Minibinder design against a Micromonosporaceae I36 peptidase inhibitor

A tyrosine set between a proline and a lysine marked one loop of the target, a Micromonosporaceae protein of peptidase inhibitor family I36, shown here as what may be a single domain. The starting design was a 92-residue minibinder with three helices.

Target sequence: MKTIRNLMAGAAVTAALLAGLPTAAHAQPAAAPARAGAQLLGDGYFYAWDLPYKSGASCRWFNSDTNWGDNCGNFRNRASSVQNNSSQGNYANLYYHPDGGGAWACIAPGDYWDNLANYYFTWGPADGKNKSTNNEIAGFRWTTTQCGR

Starting binder: DEESPEEHEERQRRNERRKLRRLRRLLKRELRRRQEQGLGDPSSPQSTPESRQIDQLIKTLLRQIDSGELQPVPRDEKKRPVYQAMYAAQQQ

Predicted complex (target, then binder):
Amino acid sequence: MKTIRNLMAGAAVTAALLAGLPTAAHAQPAAAPARAGAQLLGDGYFYAWDLPYKSGASCRWFNSDTNWGDNCGNFRNRASSVQNNSSQGNYANLYYHPDGGGAWACIAPGDYWDNLANYYFTWGPADGKNKSTNNEIAGFRWTTTQCGR
Amino acid sequence: DEESPEEHEERQRRNERRKLRRLRRLLKRELRRRQEQGLGDPSSPQSTPESRQIDQLIKTLLRQIDSGELQPVPRDEKKRPVYQAMYAAQQQ
């Protein structure tokens, strides 16, 4: 399925589940959770801001997106703070190059990094490794694997 | 024209300084708005202990930006309500 089937714009073409649920009462809070385990319960999005302390312009993603250049007016290499608000306990890998290339940083579910100048690409190949993530994140991917695994 | 590693680092330092100036302006604007609403004034009926704590946090961040000593939020404080309330105000 293509991104255009996200039916905010495609109300005329029904992907039944996404377009057909008019219930304001149903934020599907996975929050009525069959499982309240040790995992953090979030809204399911990865967030990025172009200033530290979750400030300034922002972008958020529900699905993995390894090319931020086509989001929110080009968020590639713009982030200075981020938050992993996964509802599923997923880690997020943040990549130095588009398409999952280069070194990566890994942020745990429920965590936020208030100032990316203090966080580094510590995993992966030499290309980008140990560089600051500030203004250098090209995209991200959800993963169920703990950091470094 | 490919940028050398040294030129890249200098561009990133300039960009970081520019972003800190933007953050400073946003925080000052928010502090002024809050002061106009009496949220930092203990004698104001509009203020609460929590609203005054937010004002103090903003002032602390402004001092740290001006001194060049911006500190990361301590791990054990990341979930404190004062940080969450400040972040919510900044996302307007």

All structures and outcomes here came from computation, and no affinity was measured. Each mutant was built on the best design so far, the incumbent, and compared with it. Mutations always refer to the binder, and the residues they contacted belong to the target.

The first mutant was Q12→L/L26→Y, both in helix 1. Q12 had hydrogen-bonded to target N135 and E136, while L26 grazed L51 and G56. This variant was predicted to engage the target far less strongly than the incumbent did. The binder shifted, with L12 resting against E136 and Y26 against S55. A leucine side chain cannot form hydrogen bonds, which may explain part of the loss.

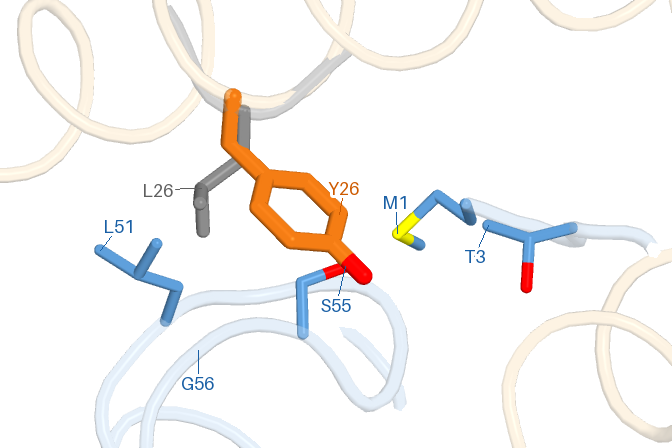
L26→Y near target L51, S55 and G56, with the old binder laid onto the new pose, the old side chain gray, the new one orange and target residues blue. Dashes in these pictures mark polar contacts in a single prediction; a bond that most other predictions lack is treated as absent in the text.

Q12→R/Y87→Q changed the same glutamine and a helix 3 tyrosine that had lain against target Y53, K54 and Y112, hydrogen-bonding to the last. Predicted binding was much looser. In a shifted pose, R12 only packed against E136, and Q87 found no lasting partner. Losing either the glutamine's bonds or the ring's broad surface could have been responsible.

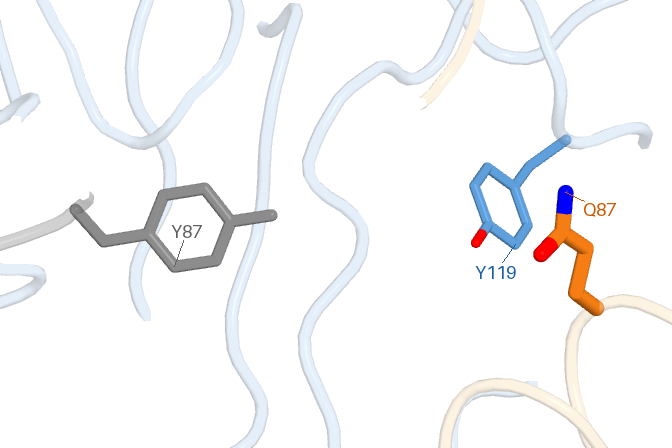
Y87→Q near target Y119, with the old binder laid onto the new pose.

L23→F/L61→Q replaced leucines in helices 1 and 2. Both had touched target Y53, and L23 also met P52. Relative to the incumbent, the pair made a far poorer binder in the model. The new residues kept those partners and F23 added S55, but the pose moved. The contacts alone did not explain the drop.

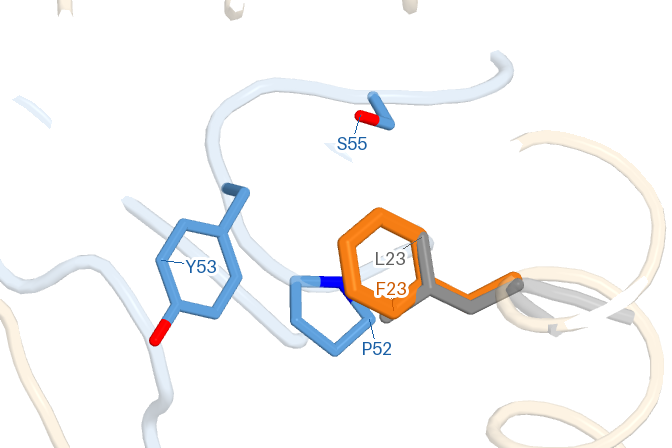
L23→F beside target P52, Y53 and S55, with the old binder laid onto the new pose.

In L26→R/K79→Y, the leucine had only brushed target L51 and G56, and the helix 3 lysine had no steady contact. These mutations boosted predicted binding and were carried forward. R26 settled against G56, while Y79 had no stable partner. The binder repositioned, its R11 gaining a salt bridge to target E136 and its Q12 and E16 gaining hydrogen bonds to N134. Packing of binder R22 on L51, L23 on P52 and L61 on Y53 was lost. The benefit may have come from the new polar network, though neither mutation could be credited alone.

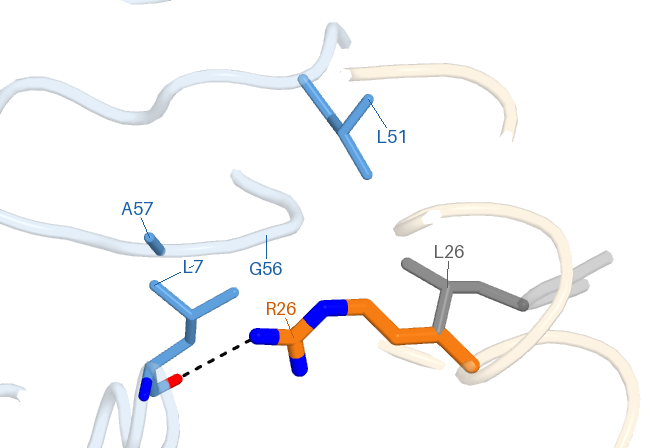
L26→R with target L7, L51, G56 and A57.

Y83→L/Q90→D altered helix 3, where Y83 now covered target P52, Y53 and S55 and Q90 skimmed S55 and G56. The binder with this pair was predicted to underperform the new incumbent by a wide margin. The pose moved, L83 retained only Y53, and D90 just reached G56. Leucine was probably too small to span the loop as the ring had.

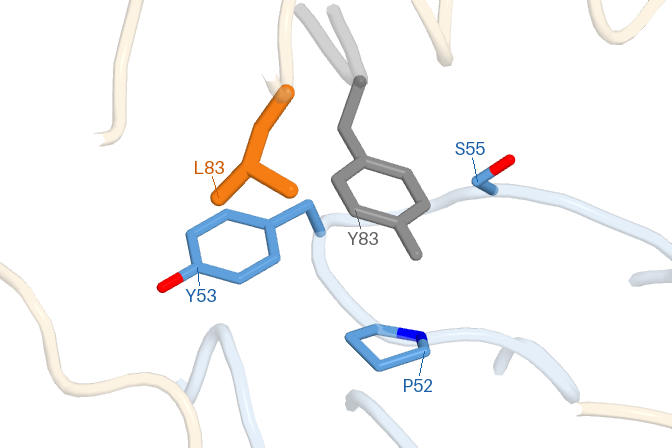
Y83→L beside target P52, Y53 and S55.

V73→L/Q90→Y paired a loop valine, which had sat against target L51 and P52, with that same peripheral glutamine. The variant engaged the target less strongly in the prediction than the incumbent did. L73 kept both partners, and Y90 grazed R35. Binder L23 lost L51 and Y87 traded K54 for S55, while Y83 picked up L51. The added bulk may have disturbed the neighbouring packing.

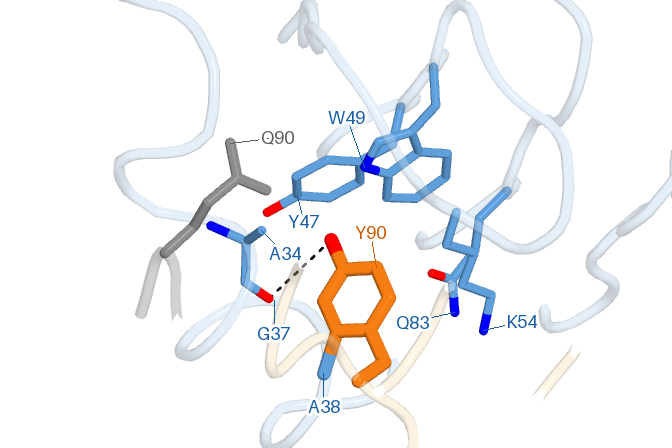
Q90→Y near target Y47, W49, K54 and Q83, with the old binder laid onto the new pose.

Next came R75→T/Y87→R. Loop residue R75 had packed on target P52 and N115 and hydrogen-bonded to S80, N115, N134 and, through its backbone, Y53. Y87 had leaned on K54. Predicted binding was about as tight as before, and the incumbent stayed. T75 lost the bonds to S80 and N134 but kept the rest, while R87 packed on K54 and bonded to its backbone. The long reach of R75 seemed dispensable, unless the new bond from R87 compensated.

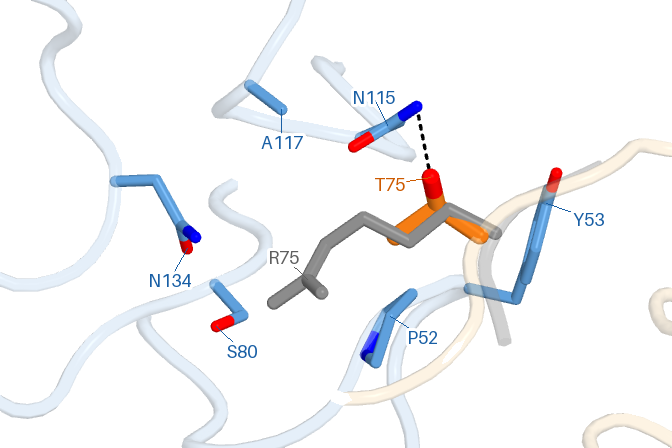
R75→T among target P52, Y53, S80, N115 and N134.

E16→Q/M86→I changed a helix 1 glutamate that had hydrogen-bonded to target N134 and N135, and a helix 3 methionine at the edge of S55. Relative to the incumbent, this made a much poorer binder in the model. Q16 hardly reached N135, I86 only brushed L51 and S55, and binder Q12 lost its bond to the N134 backbone. A carboxylate may accept hydrogen bonds from these asparagines better than a neutral amide does.

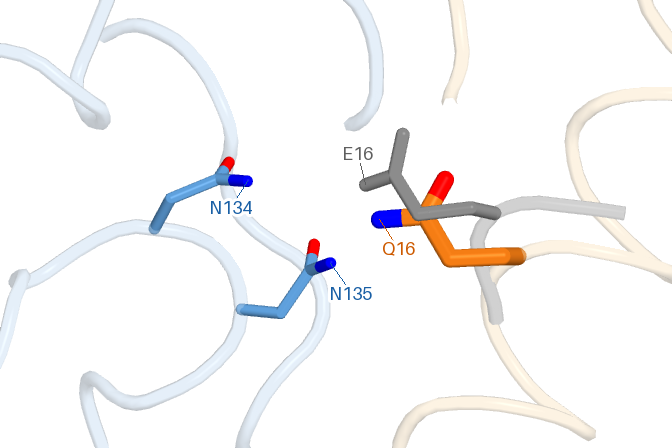
E16→Q beside target N134 and N135.

R11→N/Y83→I replaced the arginine paired with target E136 and the tyrosine covering P52, Y53 and S55. The mutations sharply reduced predicted binding. No reliable placement of the binder emerged, so new contacts could not be read. Removing a salt bridge and an aromatic contact together plausibly weakened both ends of the site.

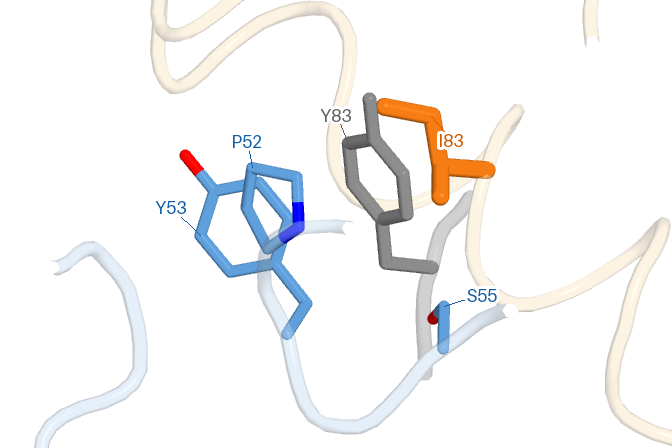
Y83→I with target P52, Y53 and S55.

H8→Y/R25→K lay in helix 1. H8 had packed against and hydrogen-bonded to target E136, whereas R25 had no lasting partner. The binder with these mutations roughly matched the incumbent in the prediction and was not kept. Y8 lay against K131 instead, and K25 remained free. The histidine was perhaps replaceable because binder R11 and Q12 also served E136.

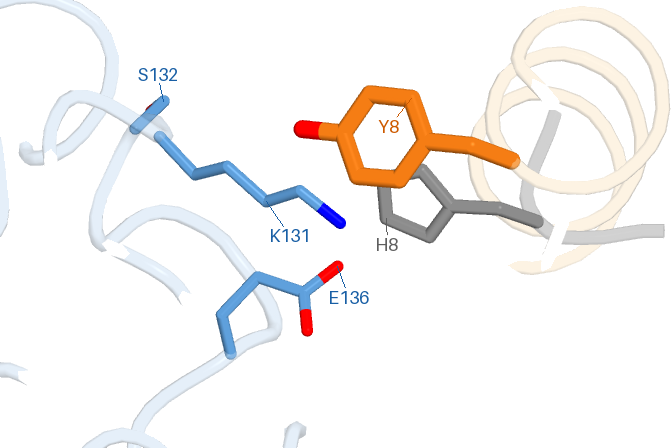
H8→Y near target K131, S132 and E136.

In N15→D/R80→Y, the helix 1 asparagine had lightly touched target N77 and N135. Binder R80, in helix 3, had packed on Y53 and formed a salt bridge with D114. The variant was predicted to engage the target much less strongly than the incumbent did. D15 only grazed N135, Y80 kept Y53 without the salt bridge, and binder R75 lost its bond to N134. The missing charge pair was a likely cause, though the new acid may have contributed.

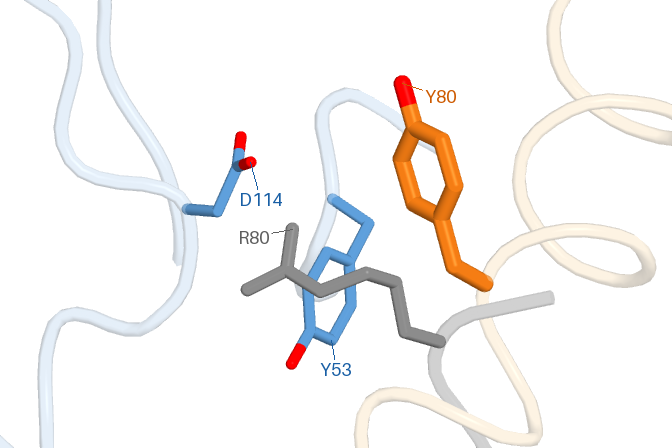
R80→Y beside target Y53 and D114.

N15→Q/R22→E revisited that asparagine, along with a helix 1 arginine that had formed a salt bridge with target D50 but sat close to the positive R78. Predicted binding was tighter, and this mutant became the incumbent. Q15 hydrogen-bonded to the N77 backbone and packed on N135, while E22 made no steady contact. Glutamine's extra length and relief of the repulsion from R78 could each have helped offset the lost salt bridge.

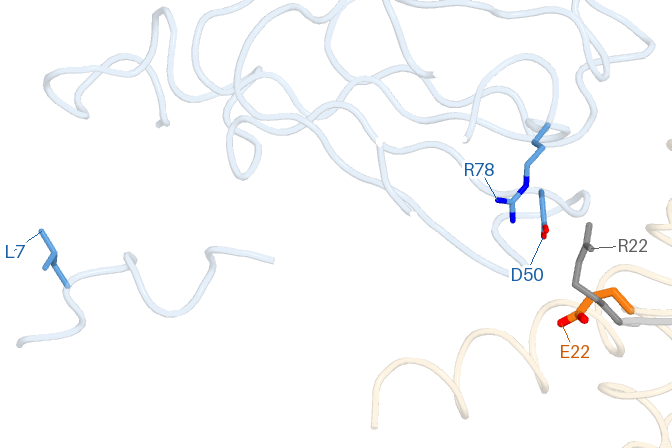
R22→E near target L7, D50 and R78.

D1→E/K19→E changed the binder's N-terminal residue, which had paired with target R76 and touched H97, and a helix 1 lysine. K19 had packed on D50 and L51 and hydrogen-bonded to S80, N135 and the backbones of D50 and R78. Relative to the incumbent, the modelled result was a far poorer binder. E1 lost its partners, E19 kept only L51, S80 and N135, and binder Q12 and E16 each lost a hydrogen bond. Backbone carbonyls need a donor, so lysine probably suited this spot much better than glutamate.

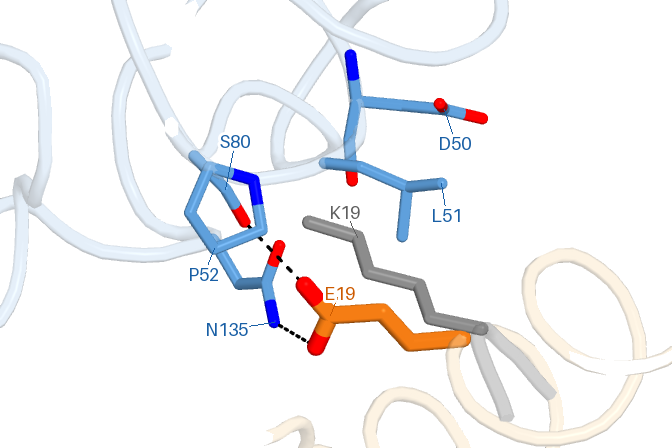
K19→E among target D50, L51, P52, S80 and N135, with the old binder laid onto the new pose.

R75→E/R80→V replaced two binder arginines. The first had contacted target P52, Y53, S80, N115 and N134, and the second Y53 and D114. The mutations greatly reduced predicted binding. E75 held only N115, and V80 only Y53. Since threonine had been tolerated at 75, the lost D114 salt bridge or the new negative charge seemed a likelier cause than shortening R75.

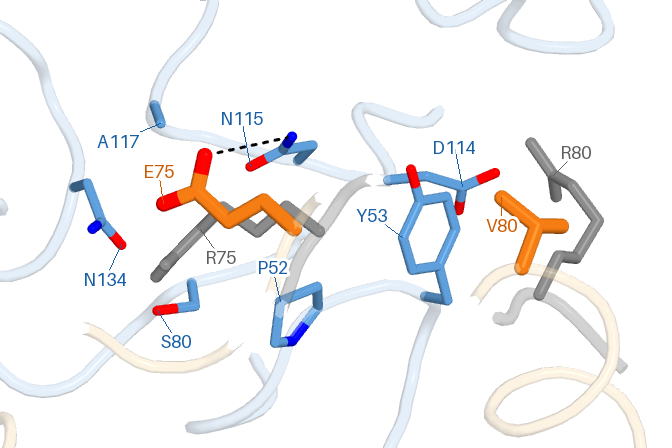
R75→E/R80→V with target P52, Y53, S80, D114, N115 and N134.

Y83→N/Y87→D substituted two helix 3 tyrosines, which together had covered target P52 through S55. The binder with this pair was predicted to fall far short of the incumbent. It adopted a different pose, with N83 skimming Y53, K54 and Y112 and D87 hardly reaching K54. Short polar side chains apparently could not supply the packing surface this loop needed.

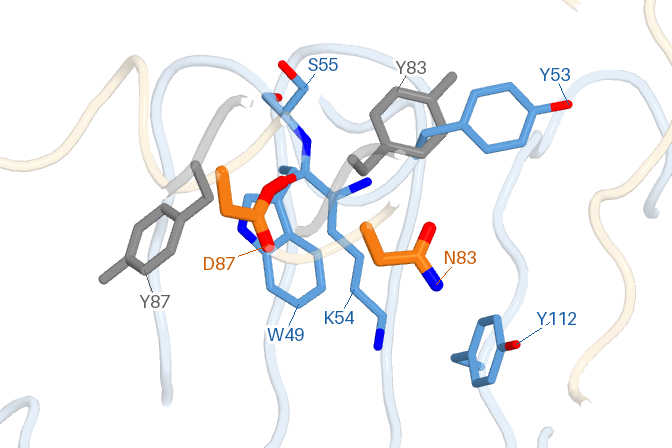
Y83→N/Y87→D near target W49, Y53, K54, S55 and Y112, with the old binder laid onto the new pose.

The best design overall carried N15→Q/R22→E/L26→R/K79→Y. It was predicted to bind far better than the starting design, with a confidently modelled interface.

Final binder: DEESPEEHEERQRRQERRKLRELRRRLKRELRRRQEQGLGDPSSPQSTPESRQIDQLIKTLLRQIDSGELQPVPRDEKYRPVYQAMYAAQQQ

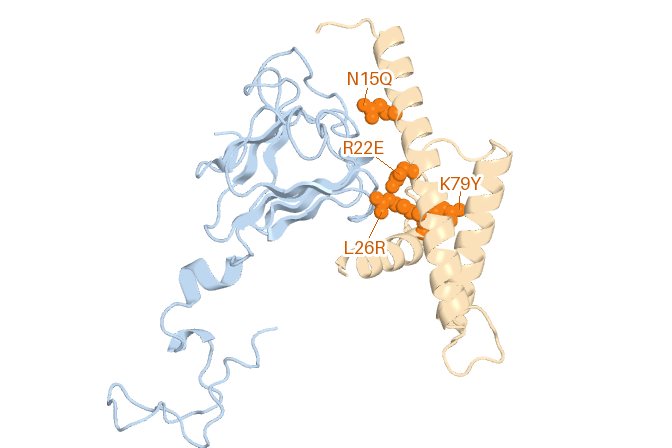
The whole final complex, with the target pale blue, the binder pale orange and side chains that differ from the start as orange spheres.

Because mutations came in pairs, the preferences at single positions remained inferences. Against the target loop from P52 to S55, the predictions favored a broad aromatic side chain at binder position 83, where mutants with leucine, isoleucine or asparagine all fared much worse. They also favored arginine at binder position 80, packing on target Y53 while pairing with D114. Position 87 accepted tyrosine or arginine against target K54, and position 75 accepted arginine or threonine.

Along helix 1, the predictions favored polar partners for target N134, N135 and E136: arginine at 11, glutamine at 12 and 15, and glutamate at 16. Lysine at 19 supplied a donor for the backbones of target D50 and R78. The improved designs also had arginine at 26 and tyrosine at 79, and the best no longer held a positive charge at 22 beside target R78, while position 8 allowed some latitude. The changes to avoid, by these predictions, were smaller side chains at 83, short polar ones at 87, loss of the charge at 80, replacement of the glutamine at 12, and acids at 19 or 75.